Nanobody mutations against a PqqD family protein

A binder at this site on a PqqD family protein from Chloroflexota had to cover a largely helical surface where aromatic rings and small alanines lay beside acidic side chains. The chemical problem was to bury the greasy patches while leaving the polar groups with partners or water. All structures were computed, and every statement about binding rests on a prediction for the interface, with nothing measured.

Target sequence: MITPNPPQTYFCPPHIRWAYDAACILVVNEQTRQAHMLVAEEAAIWDWLMLGYSYAQLIQFIAASSDLPTVQAENHLRQQLQTWQESGLLQKVAHHG

Starting nanobody: QVQLVESGGGLVQAGGSLRLSCAASGLTFSDNIMGWFRQAPGKEREFVAAINSNGKTVYADSVKGRFTISRDNSKNTQYLQMNSLKPEDTAVYYCAANTGPYKYWIPRMQYWGQGTQVTVSS

Predicted structure:
Amino acid sequence: MITPNPPQTYFCPPHIRWAYDAACILVVNEQTRQAHMLVAEEAAIWDWLMLGYSYAQLIQFIAASSDLPTVQAENHLRQQLQTWQESGLLQKVAHHG
Amino acid sequence: QVQLVESGGGLVQAGGSLRLSCAASGLTFSDNIMGWFRQAPGKEREFVAAINSNGKTVYADSVKGRFTISRDNSKNTQYLQMNSLKPEDTAVYYCAANTGPYKYWIPRMQYWGQGTQVTVSS
């Protein structure tokens, strides 16, 4: 049985900038001047998202990199995306139709 | 020192098959990710497939169903079986690996091979 929920789509607002530092990513909100240091799996998820991989591919990447069952990998991804949305680093794309 | 050596590239007709191999040396037995990337002329290097030490795999959408990655831990070697090849698959194929703090970074690998050319003629 496959869940009917469509994949969520996020985008990064233009005032959010980021730079790579070894295995970390520094994300800066240029409007508030707040900075967020992303490390480990968190940094990789950001990178995958900005490279344009789909929600389903991100689940597969997390499952493989962290050796997790798919359900646990999806829970991780969902929580991370929600955290970034709540922090203003991502916004959901509105779906019409 | 980690070294990755690819083999198995060549010229093949569309619809044909090739099997790439990548032998790794110097890679520790700790938790690692191995994978394949490709770069066509004038394009960015792109992810093809990856496999963890327990055999769990992930594929780019463009190759899913046609390509199969596998690994033989006893030989420290990974393989890419490429079936139903298309001219769009023409590229230099690179073996890659991550370990340690970089193991999560499947699209951005720490160690790279020299590349092997795959050319698919129409």

Numbering runs sequentially along each chain, without an antibody scheme. Mutations are always in the nanobody, and each mutant was compared with the parent, the best design up to that point.

V58→A shortened a CDR2 side chain that lay against target Q60, F61 and A64. The predicted effect was positive, and this mutant became the parent. Alanine still reached Q60 and F61, while nearby binder K56 gained a salt bridge to target D67. The smaller residue may have let the loop settle differently.

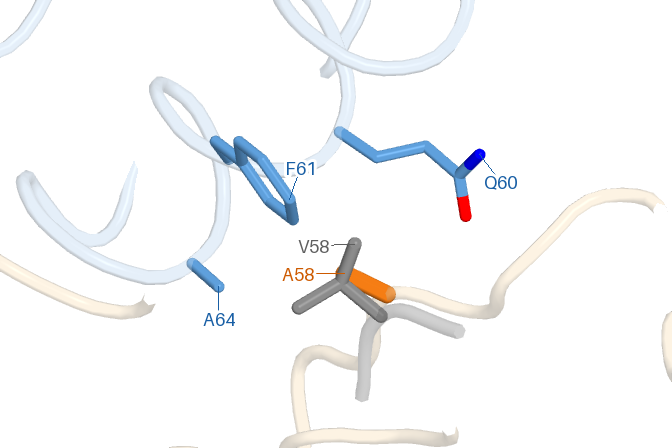
V58→A beside target Q60, F61 and A64, with the old side chain gray, the new one orange and target residues blue. Throughout, dashed lines are the polar contacts of just the one model drawn; the text counts only contacts that most of the models share.

W105→D put a small acid in place of a CDR3 ring that touched target Y20, I25, A43, A44 and D47. The modelled interface improved, and the mutation was kept. Despite lying near the like charge of D47, the aspartate hydrogen-bonded to target W48, and binder R108 gained a hydrogen bond to the target A22 backbone. These bonds probably outweighed the lost packing.

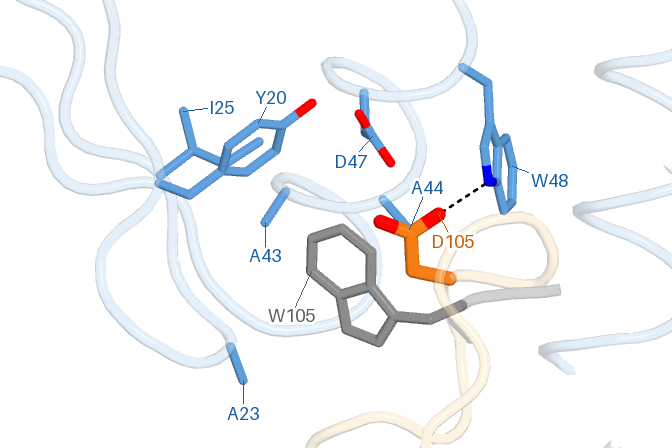
W105→D with target Y20, I25, A44, D47 and W48.

N52→K + Y102→R introduced positive charge in CDR2 and CDR3. N52 had hydrogen-bonded to target D67 and the A64 backbone, and Y102 had rested on target A22 and A23. The pair was predicted to destabilize the complex greatly, leaving no reliable binding arrangement. Lysine may have been too long for the asparagine's niche, but either mutation could have been responsible.

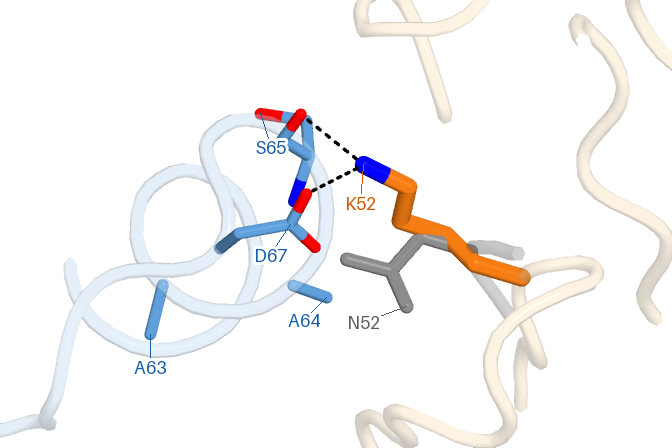
N52→K near target A64, S65 and D67.

Y104→F + P107→D altered a CDR3 tyrosine touching target A40, E41 and S65, and a proline nestled against target W48, L51, Y53 and F61. The predicted effect was strongly negative, and the nanobody could not be placed with confidence. Charge in the proline's hydrophobic surroundings was a plausible cause, although the missing hydroxyl was not tested alone.

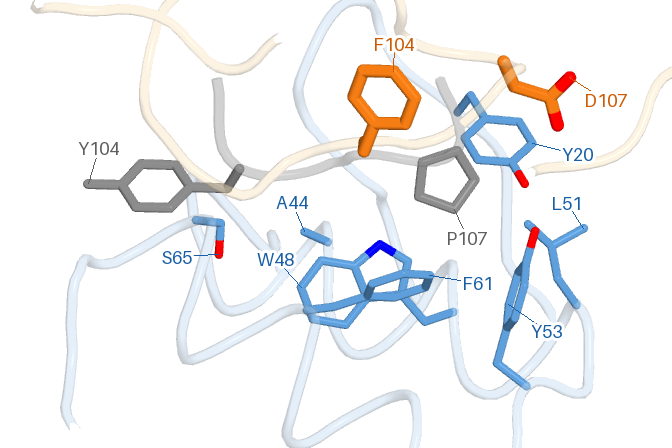
Y104→F + P107→D laid onto the parent's pose, with target W48, L51, Y53, F61 and S65.

N52→G + Y104→D removed the amide bonded to target A64 and D67 and replaced the ring beside target A40, E41 and S65. The modelled interface deteriorated sharply, with no dependable pose. Lost hydrogen bonds, lost ring packing or repulsion from E41 could each have contributed.

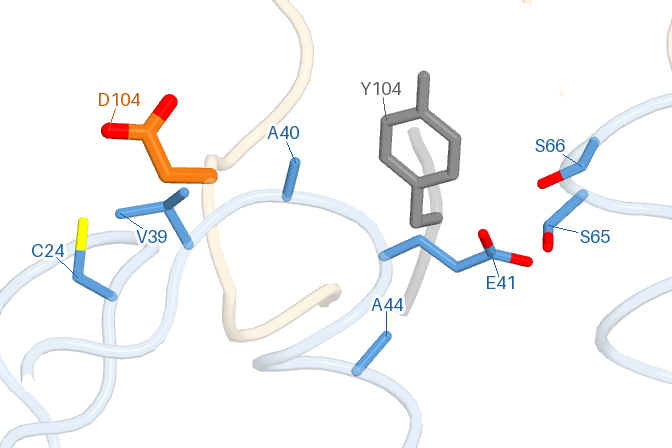
Y104→D laid onto the parent's pose, near target A40, E41 and S65.

S53→W enlarged a CDR2 residue that had no consistent contact with the target. It was predicted to diminish binding. The tryptophan lay against target D67, where it may have shielded the carboxylate from water without offering enough in return.

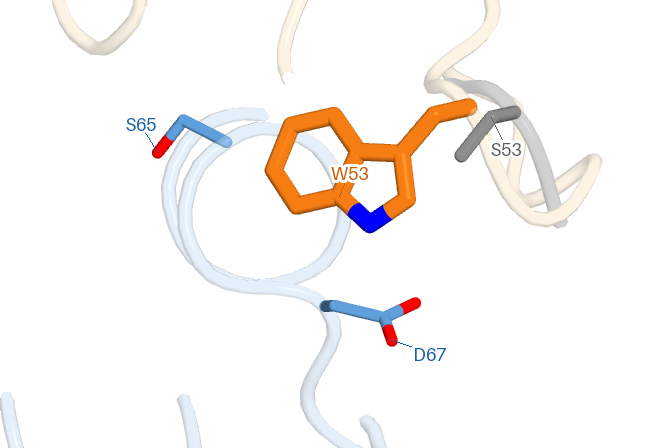
S53→W beside target S65 and D67.

N54→R + P107→M changed a CDR2 asparagine hydrogen-bonded to target D67 and the proline against target W48, L51, Y53 and F61. Together they were predicted to boost binding greatly, and both passed into the new parent. Arginine formed a salt bridge with D67, and methionine kept the proline's hydrophobic partners. Binder D105 and I106 now packed against W48, although binder R108 lost its salt bridge to target D47. Charge pairing and a fuller hydrophobic fit were both plausible reasons, and their shares could not be separated.

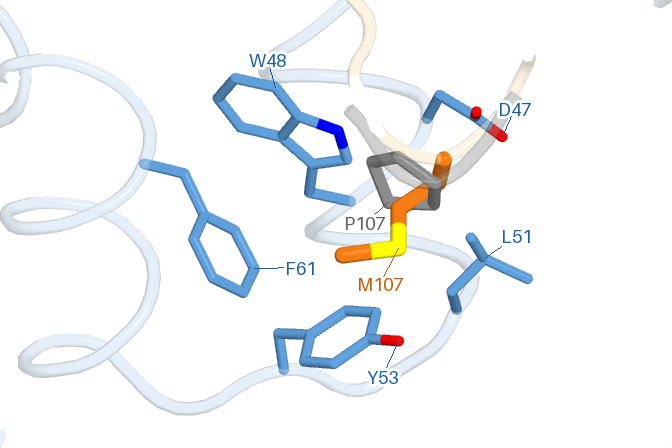
P107→M among target W48, L51, Y53 and F61.

R108→D reversed the charge of a CDR3 residue that lay on target Y20 and hydrogen-bonded to the A22 backbone. The predicted effect was severely negative, and no trustworthy pose emerged. Aspartate lacked the arginine's reach and hydrogen-bond donors, and it may also have been repelled by target D47.

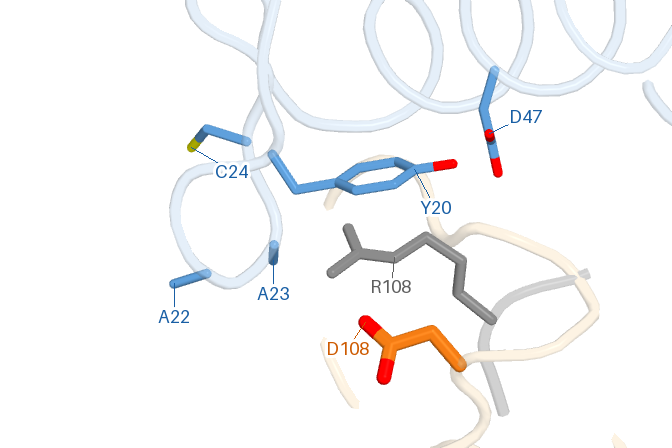
R108→D laid onto the parent's pose, with target Y20, A22 and D47.

I106→Y exchanged a branched CDR3 side chain touching target W48 and F61 for a ring. The modelled interface deteriorated. Tyrosine kept those partners, reached target S65 and hydrogen-bonded to the F61 backbone, but binder K56 lost its salt bridge to target D67 and its contact with L68. The extra bulk may have shifted CDR2.

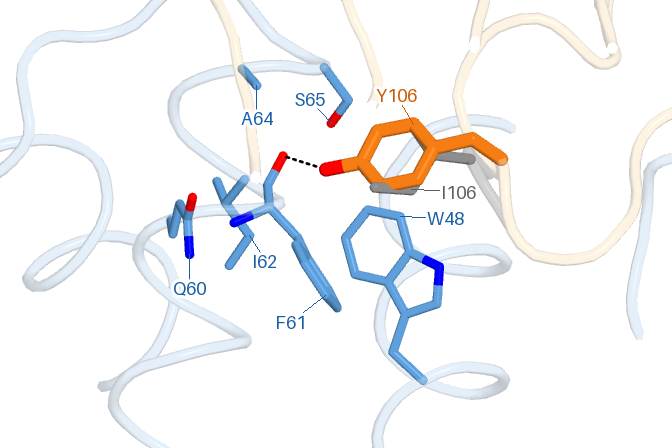
I106→Y with target W48, F61 and S65.

D105→W + M107→P restored the starting residues at both positions. D105 had touched target A44 and D47 and hydrogen-bonded to W48, while M107 had met target W48, L51, Y53 and F61. This mutant was predicted to diminish binding markedly. Tryptophan packed on target A23, I25, A43 and D47 without the W48 bond, proline missed F61, and binder R108 lost its bond to target A22. Binder R54 was still present, so it apparently could not sustain the predicted gains by itself.

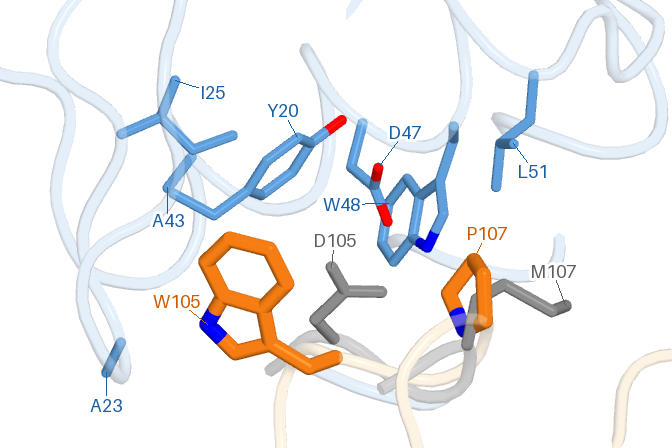
D105→W + M107→P with target A23, I25, D47, W48 and L51.

Y59→F + Y102→E changed a CDR2 residue whose backbone hydrogen-bonded to target Q60 and the ring resting on target A22 and A23. The predicted effect was negligible, and the parent stayed. The backbone bond survived, as it needed no hydroxyl, while glutamate made no lasting contact. The ring at 102 therefore seemed to contribute little.

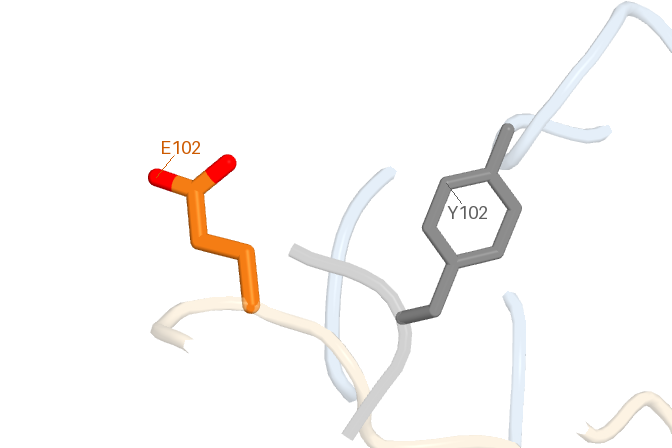
Y102→E with the parent laid onto the new pose and no target residue close enough to draw.

R108→S left a short polar group where arginine had reached target Y20 and the A22 backbone. It was predicted to destabilize the complex greatly. Serine had no steady partner, and binder D105 lost its hydrogen bond to target W48 and its packing on D47. The arginine may have supported the neighboring stretch of CDR3 as well as making its own contacts.

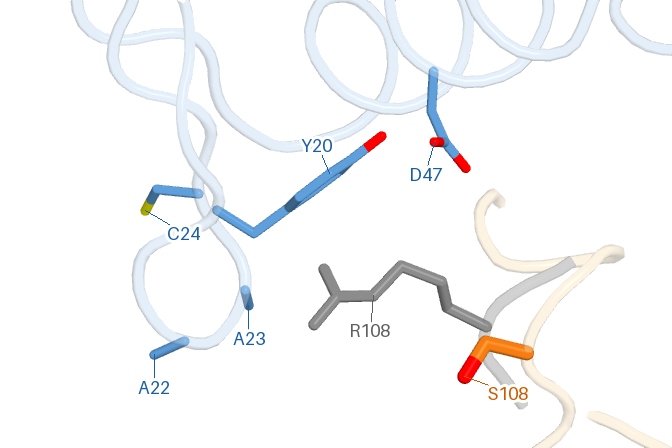
R108→S near target Y20, A22 and D47.

R108→L placed a hydrophobic side chain at the same position, again replacing the arginine on target Y20 and A22. The predicted effect was negative, though milder than with serine or aspartate. Leucine still packed on Y20 but could not bond to A22, suggesting that both the arginine's bulk and its polar tip mattered.

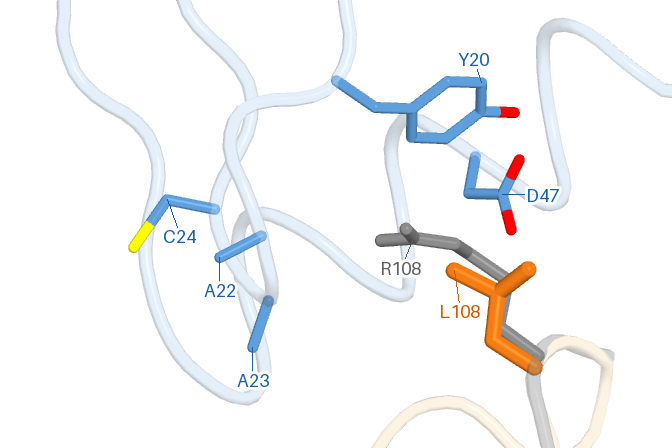
R108→L near target Y20, A22 and D47.

M107→D put an acid in place of the methionine against target W48, L51, Y53 and F61. The modelled interface deteriorated drastically, and no credible placement remained. This single mutation supported the inference that the patch, which had accepted proline and methionine, disfavored a buried negative charge.

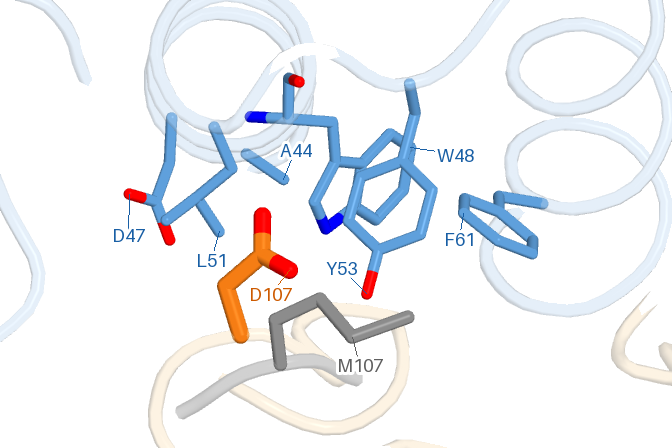
M107→D laid onto the parent's pose, among target W48, L51, Y53 and F61.

Y102→L swapped the ring on target A22 and A23 for an aliphatic group. Predicted binding was essentially unchanged, and the parent was retained. Leucine touched only A23, which fitted the view that this position was peripheral.

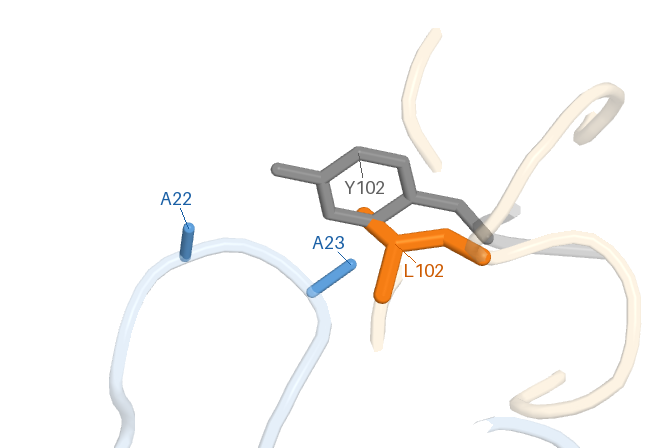
Y102→L beside target A22 and A23.

N52→H replaced the amide hydrogen-bonded to target D67 and the A64 backbone. The modelled interface held roughly level, so the mutation was not adopted. Histidine lost those bonds but packed on target A64, S65 and D67, and binder D61 gained a hydrogen bond to target Q57. The new contacts may have offset the losses.

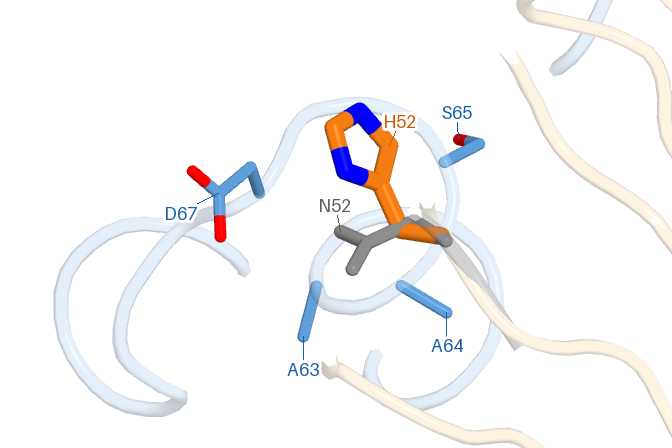
N52→H with target A64, S65 and D67.

The best design overall carried V58→A + W105→D + N54→R + P107→M. It had a confidently modelled interface and was predicted to bind far better than the starting nanobody.

Final nanobody: QVQLVESGGGLVQAGGSLRLSCAASGLTFSDNIMGWFRQAPGKEREFVAAINSRGKTAYADSVKGRFTISRDNSKNTQYLQMNSLKPEDTAVYYCAANTGPYKYDIMRMQYWGQGTQVTVSS

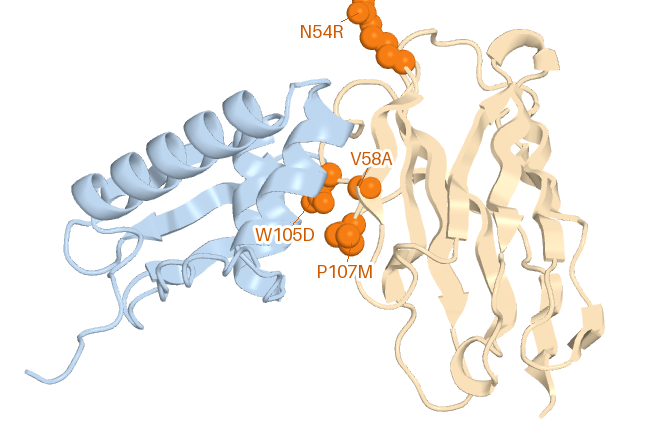
The final complex, with the target pale blue, the nanobody pale orange and the side chains that differ from the start as orange spheres.

The predictions favored hydrophobic cover for target W48, L51, Y53 and F61, supplied by binder M107 and I106, with aspartate at 105 hydrogen-bonding to W48. They favored arginine at binder 108, lying on target Y20 and bonding to the A22 backbone. In CDR2, the preferred arrangement had a small residue at 58, asparagine or histidine at 52, and the positive charges of R54 and K56 beside target D67. Binder position 102 tolerated leucine or glutamate, while Y104 was never changed alone and its role remained uncertain. The changes to avoid, by these predictions, were an acid at 107, a short or acidic side chain at 108 (with leucine a lesser loss), and large aromatic rings at 53 or 106.